User: What chemical problem does this site on a bacterial DUF192 domain-containing protein pose for a nanobody?

Expert: It mixes exposed hydrophobic side chains, mostly on loops, with polar and charged groups. A binder has to cover the oily surfaces while giving any polar groups it buries a partner to replace water. The structures and binding effects discussed here are computed, not measured, however plausible they look.

User: Here are the sequences, numbered sequentially along each chain rather than by an antibody scheme.

Target: MKIRTHLKSGMKLVDMKLCGTSLQVEVASTPAEKQKGLMFRQALPENQGMLFRFNKPQQVSFWMDNTAIPLDVGFFTGDGKLREVHSLKPFDLNSVSSKRKDIQYALEVNRGWFKHHCQ

Starting nanobody: QVQLQESGGGLVQAGGSLRLSCVASGRISDINNVVWFRQAPGKERKFVAAIQGGNTYYAESVKGRFTISRDNAKNTVHLQMNSLKPEDTAVYYCHSSDDRYKKSYWGKGTQVTVSS

Backbone model:
Amino acid sequence: MKIRTHLKSGMKLVDMKLCGTSLQVEVASTPAEKQKGLMFRQALPENQGMLFRFNKPQQVSFWMDNTAIPLDVGFFTGDGKLREVHSLKPFDLNSVSSKRKDIQYALEVNRGWFKHHCQ
Amino acid sequence: QVQLQESGGGLVQAGGSLRLSCVASGRISDINNVVWFRQAPGKERKFVAAIQGGNTYYAESVKGRFTISRDNAKNTVHLQMNSLKPEDTAVYYCHSSDDRYKKSYWGKGTQVTVSS
Repeated sequence: MKIRTHLKSGMKLVDMKLCGTSLQVEVASTPAEKQKGLMFRQALPENQGMLFRFNKPQQVSFWMDNTAIPLDVGFFTGDGKLREVHSLKPFDLNSVSSKRKDIQYALEVNRGWFKHHCQ
Repeated sequence: QVQLQESGGGLVQAGGSLRLSCVASGRISDINNVVWFRQAPGKERKFVAAIQGGNTYYAESVKGRFTISRDNAKNTVHLQMNSLKPEDTAVYYCHSSDDRYKKSYWGKGTQVTVSS
């Protein structure tokens, strides 16, 4: 696990592997971290993302309030299996909700990352 | 308590120009991020333009025609709208949020009508 001390968010970066590709992710676990997400960021490096962790299986909803970066979001069950991928439009206030009710992780990455790496 | 007020809407012929203003009042010390949305009747609110810190962002449909700017001395954000088209007809809302207070603020909207 690598720790990036220069991130303005104050979150730790962790290494993860998904679809044969290495990623560095900030982990959002507290309600405050999850609410802020990637708001106010100008850019996200190509193989970086934000991993949202939920305490229990649930339906999750994401919006792009104050979020300029074009993103996709992947929804995972507690076993770490990717179940859904959705596109998020910059500044779109309409929420995108998971279809499943047993989501425990969400990963936000740059638009097109899942398609490029996960086919 | 922060209040946002839009002004500058009205009726204009296609090809014309309007300048919208979003003024913050109350205890907000300055406007650091403002997003303009627009909503036609029966449709979802759509992003138009944003200013966040020193950066500006535009919906593709308005790039080159609209310019967002900030006057910190008057605690005001402007949206200059040039080369207006009938498709730009909507109620325009300004929106601001303050991460420190975890609050978001909306104006009441200003009508823009572009006649052909």

How do they meet?

Expert: The binder's V35, F47, A50, Q52 and Y57 surround target F91, while its F37 and W106 cover target L93. Binder N33 and D99 rest on target F40, and polar contacts reach target K36, N66 and N94. Each step is compared with the reference, the best design so far.

User: What does S97G+D99M in CDR3 do?

Expert: It is predicted to weaken binding. In the reference, S97 hydrogen-bonds to target N66 and D99 forms a salt bridge with target K36. Neither new side chain can do the same, but the variant has no reliable pose, and the two effects cannot be separated.

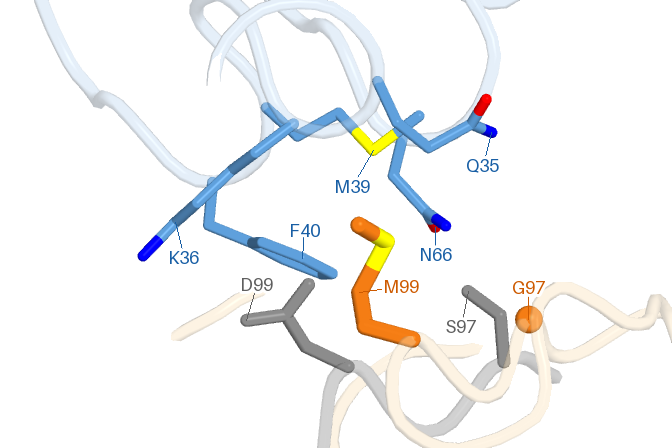
S97G+D99M near target K36, F40 and N66, with old side chains gray, new ones orange and target residues blue. These views use one predicted model apiece and draw its polar contacts as dashes; a bond that most other predictions lack is treated as absent in the text.

User: And Y57D in CDR2?

Expert: That is inferior by the score. The tyrosine lies against target A68 and F91. The variant cannot be placed with confidence, but a short, charged aspartate is probably a poor cover for these nonpolar surfaces.

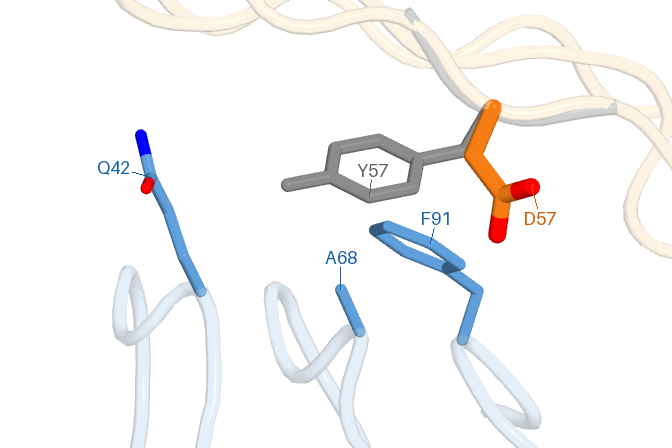
Y57D laid onto the reference pose, with target Q42, A68 and F91.

User: What about Q52N+N55Q, also in CDR2?

Expert: Weaker binding is predicted. Q52 touches target F91 and hydrogen-bonds to the backbone of target N66, while N55 meets target Q42. Both amides survive with altered reach, which may misplace them, though the resulting pose is too uncertain to tell.

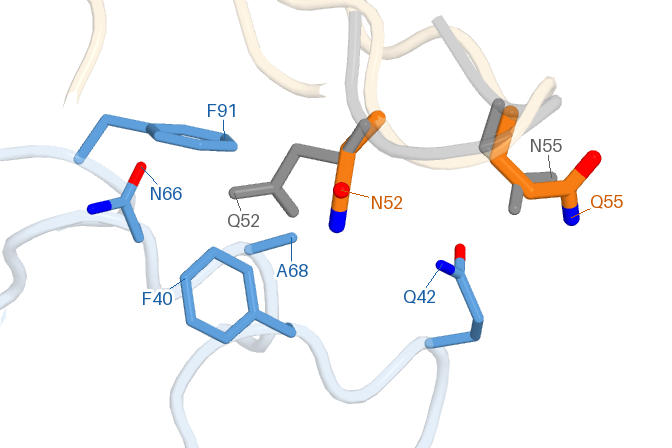
Q52N+N55Q with target Q42, N66 and F91.

User: How does N33W+S97V fare?

Expert: By the score it is inferior, and no dependable pose emerges. N33 in CDR1 sits against target F40, where tryptophan may be too bulky. Valine lacks the hydroxyl that S97 offers target N66. Either mutation could be responsible.

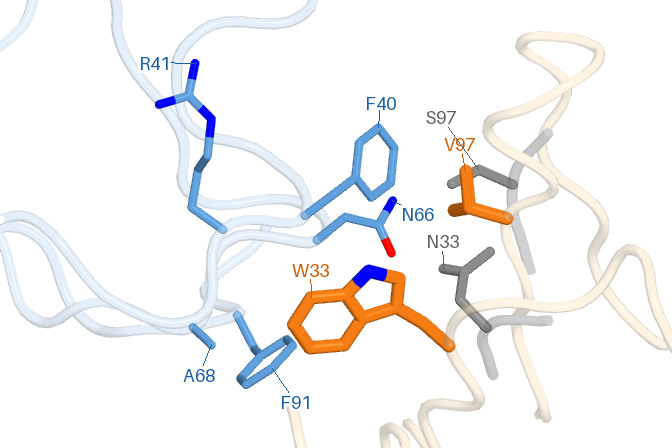
N33W+S97V with target F40, N66 and F91.

User: What happens with Q52G?

Expert: It is predicted to weaken binding. Glycine removes the side chain spanning target F91 and the N66 backbone, and adds flexibility. The new arrangement is unresolved, but this position seems to need enough side chain to reach the target.

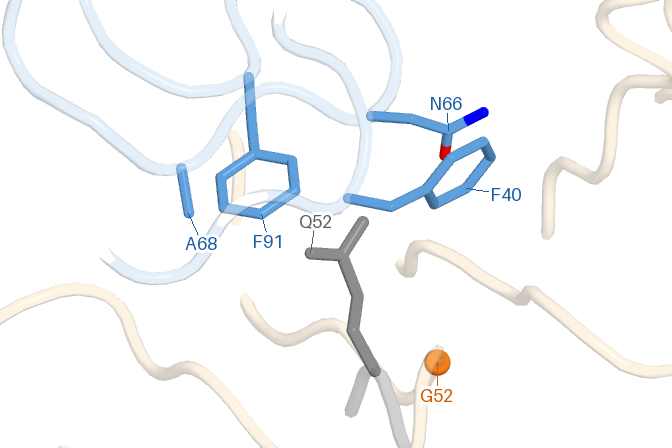
Q52G with target F40, N66 and F91.

User: And A50L+K102R?

Expert: The pair is inferior by the score, with no trustworthy pose. A50 in CDR2 lies directly against target F91, so leucine could crowd the ring. K102 in CDR3 has no stable target contact, and arginine keeps its charge. This step alone cannot distinguish their effects.

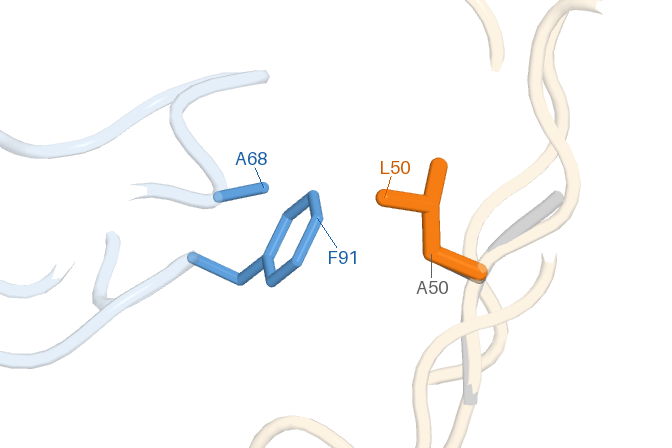
A50L laid onto the reference pose, with target A68 and F91.

User: What does N55Q+S97N give?

Expert: A predicted weakening of binding. The reference pairs N55 with target Q42 and S97 with target N66. Both replacements can hydrogen-bond, but they are larger and may not suit the spacing. Without a convincing pose, that remains a guess.

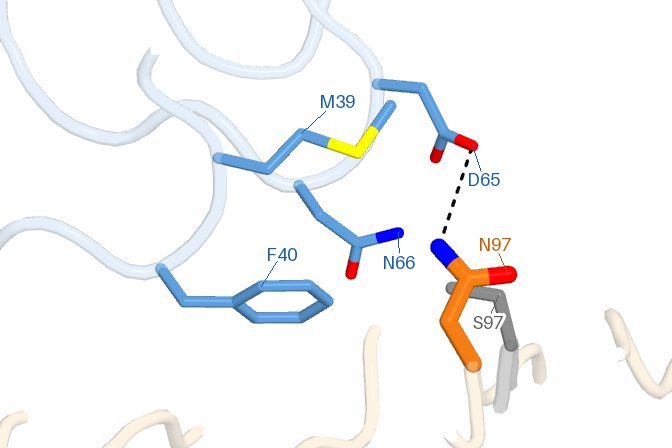
S97N with target F40, D65 and N66.

User: How about N33Q?

Expert: It is inferior by the score, and its placement is uncertain. Glutamine adds just one methylene to the side chain touching target F40. Taken with the tryptophan variant, this suggests limited room at binder position 33.

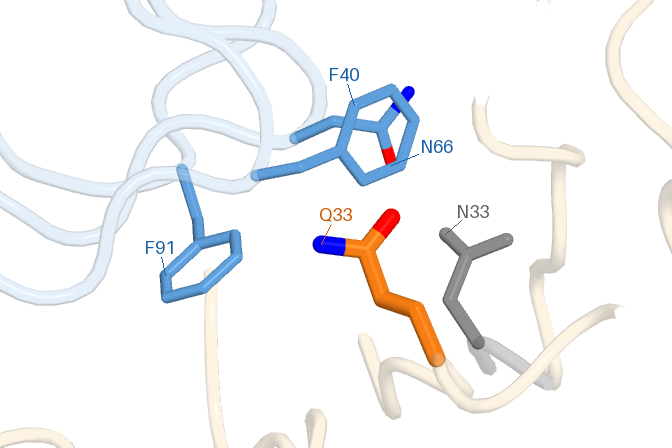
N33Q with target F40, N66 and F91.

User: And K102H?

Expert: Binding is predicted to weaken. Histidine replaces a flexible positive side chain with a mostly neutral ring. The lysine has no lasting target contact and the variant no reliable pose, so contacts do not explain this.

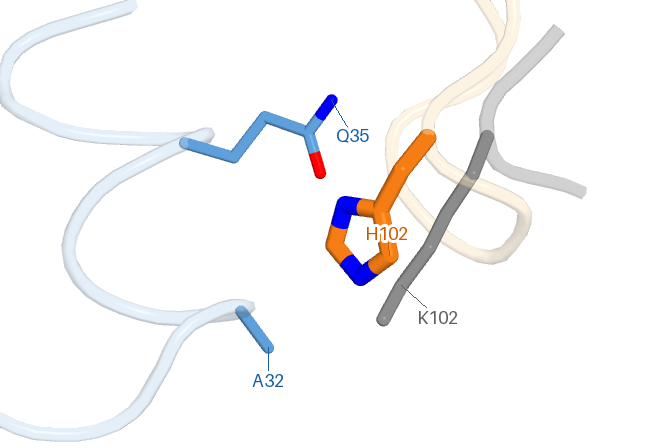
K102H with target A32 and Q35.

User: What does A50L do by itself?

Expert: It is inferior by the score, so leucine costs something even without K102R. The pose is again doubtful. The likely reason is that alanine's methyl group touches target F91 while leaving room for the ring, whereas leucine intrudes.

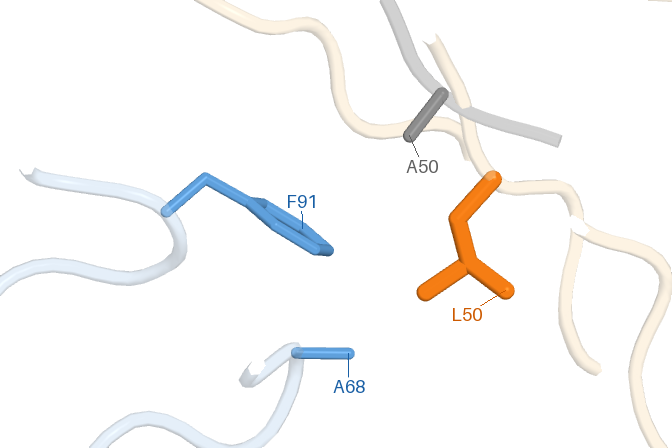
A50L with target A68 and F91.

User: What about I28T in CDR1?

Expert: It is predicted to strengthen binding greatly and becomes the reference. Neither isoleucine nor threonine here makes steady contact with the target. Elsewhere, binder S97 gains packing on target F40, and binder Y101 packs against and hydrogen-bonds to target D65. The smaller, polar threonine may change how the loops settle, but its own contacts give no explanation.

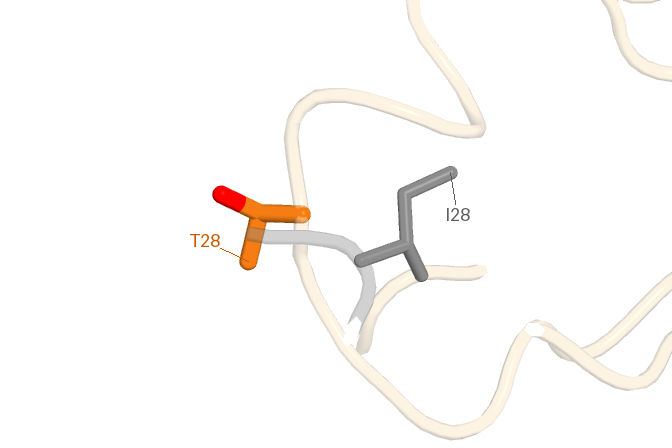
I28T, with the old binder laid onto the new pose and no target residue close enough to draw.

User: With T28 in place, how does K102Q do?

Expert: It is inferior by the score. Unlike the lysine, glutamine hydrogen-bonds to target Q35, and binder D99 gains packing on target F40. However, binder Y101 loses its packing on target Q35, M39 and F40. The loop appears to shift, so a new hydrogen bond need not mean a net gain.

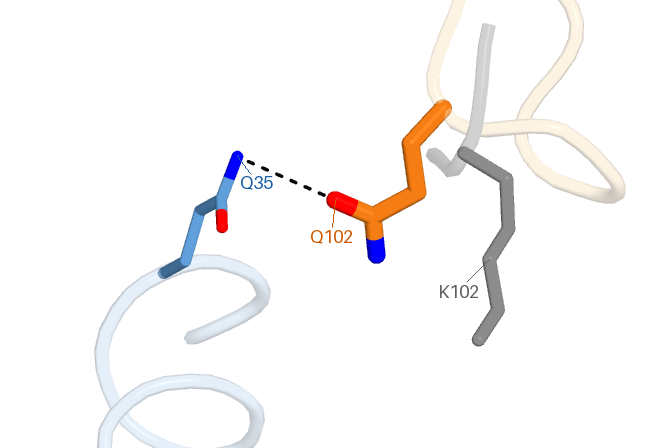
K102Q with target Q35.

User: And D98E+D99N in CDR3?

Expert: That is predicted to weaken binding severely, leaving no credible pose. In the reference, D98 only grazes target F40, and D99 grazes target K36 and F40. Such light contacts hardly explain so large a drop. Disturbed loop shape or the loss of negative charge near K36 might.

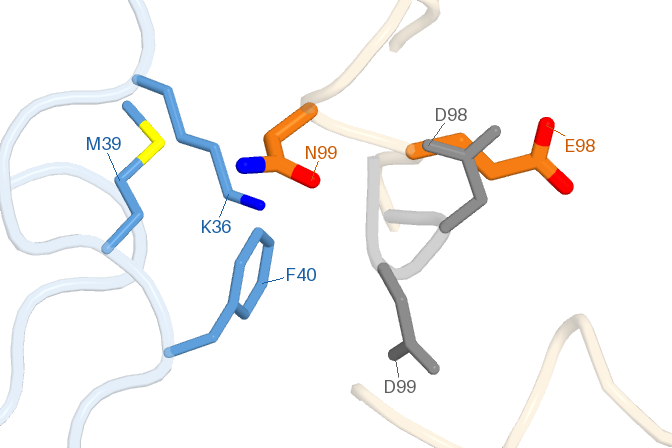
D98E+D99N laid onto the reference pose, with target K36, M39 and F40.

User: What comes of Y101G in the same loop?

Expert: It is superior by the score and is carried forward with T28. The tyrosine lies on target Q35, M39, F40 and D65 and hydrogen-bonds to D65, while glycine merely brushes Q35. Binder S97 gives up packing on F40 but hydrogen-bonds to D65 and, through a backbone bond, to target N66. Binder D99 now packs on target K36. Removing the ring may let the loop seat better.

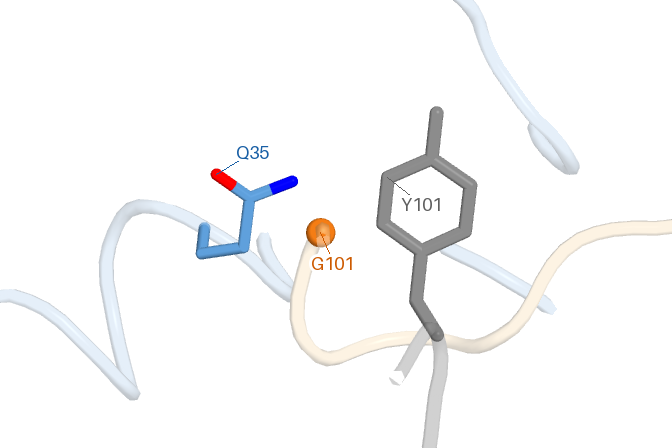
Y101G beside target Q35, with the old binder laid onto the new pose.

User: How does N33S+Q52F compare?

Expert: Predicted binding is essentially unchanged, so the reference stays. Serine keeps the contact with target F40 and adds a hydrogen bond to target N66. Phenylalanine covers target F40 and F91, as the glutamine does. Binder D99 and G101 gain backbone hydrogen bonds with target K36 and Q35, but the new S97 bonds and D99 packing from the previous step disappear. The exchanges seem to balance.

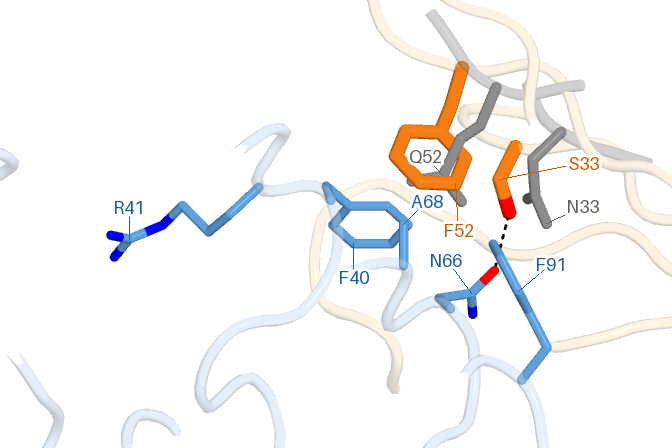
N33S+Q52F with target F40, N66 and F91.

User: What does Y57D do on this background?

Expert: It is far inferior by the score and cannot be placed reliably. The tyrosine still covers target A68 and F91. Losses on both backgrounds support the inference that this patch favors a broad ring over a small charged group.

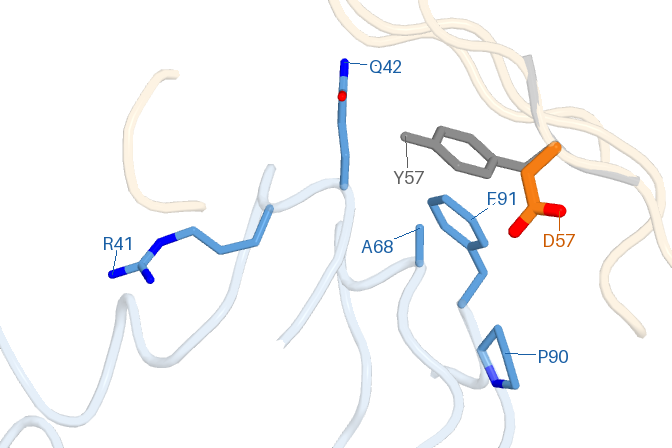
Y57D laid onto the reference pose, with target A68, P90 and F91.

User: And K102Q, now that G101 is present?

Expert: It is about level by the score and is not kept. Where lysine has no steady contact, glutamine skims target A32, Q35 and K36. Binder D99 and G101 gain backbone hydrogen bonds with K36 and Q35, while S97 loses its bonds to target D65 and N66, and D99 its packing on K36. The mutation's effect evidently depends on its neighbors.

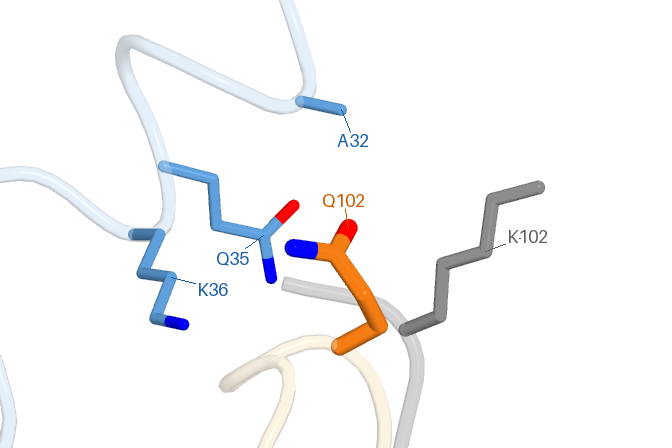
K102Q with target A32, Q35 and K36, the old binder laid onto the new pose.

User: What about K102Q+K103E?

Expert: This pair is predicted to strengthen binding and becomes the reference. Q102 now packs on target A32, and binder D99 trades packing on target K36 for a backbone hydrogen bond. Binder S97 again loses the bonds it gained with Y101G. Since K102Q alone is neutral here, K103E appears to tip the balance, although position 103 has no stable target contact with either residue. A less positive CDR3 may suit the region around target K36, but that is an inference.

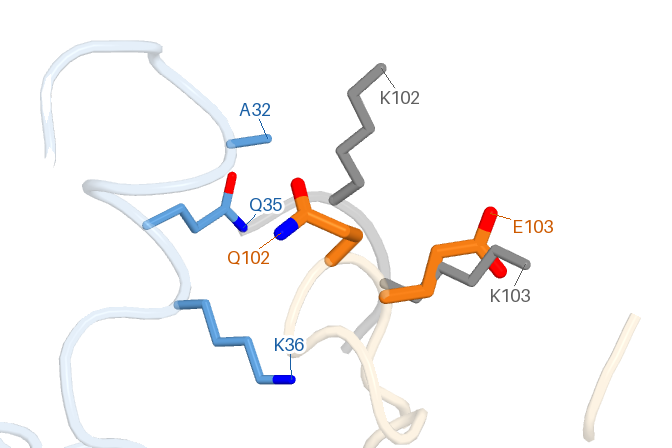
K102Q+K103E with target A32, Q35 and K36, the old binder laid onto the new pose.

User: Which design is best overall?

Expert: The one carrying I28T+Y101G+K102Q+K103E. It is far superior to the start by the score, and its interface is predicted with confidence.

Final nanobody: QVQLQESGGGLVQAGGSLRLSCVASGRTSDINNVVWFRQAPGKERKFVAAIQGGNTYYAESVKGRFTISRDNAKNTVHLQMNSLKPEDTAVYYCHSSDDRGQESYWGKGTQVTVSS

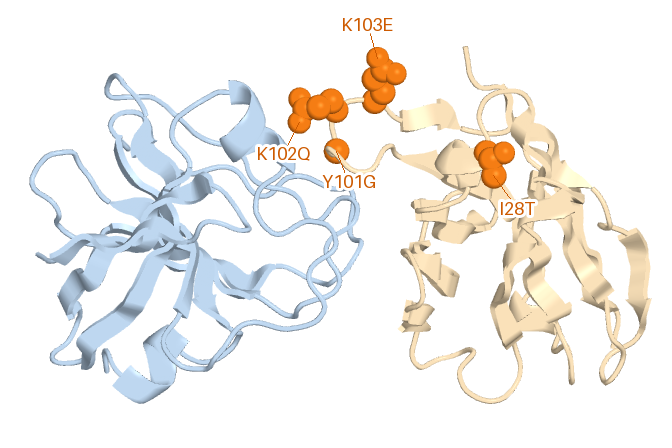
The final complex, with the target pale blue, the binder pale orange and side chains that differ from the start as orange spheres.

User: So what does this target want from a binder?

Expert: The predictions favor nonpolar cover for target F91 from binder V35, F47, a small A50 and an aromatic Y57, with binder F37 and W106 over target L93. Position 52 needs reach to target F40 and F91, supplied by glutamine or, alongside S33, phenylalanine. Position 33 suits a compact polar residue against F40.

Around that core, binder Q52 and S97 hydrogen-bond to target N66, N55 to target Q42, and E44 to target N94. Along the target helix, the models favor D99 and G101 making backbone hydrogen bonds with K36 and Q35, and Q102 against A32 when paired with E103. Threonine is preferred at binder position 28 despite making no steady contact.

The predictions argue against aspartate at 57, extra bulk at 33 or 50, a shortened side chain at 52, and changing D98 and D99 together. Keeping S97 is prudent, though its replacements appear only in pairs.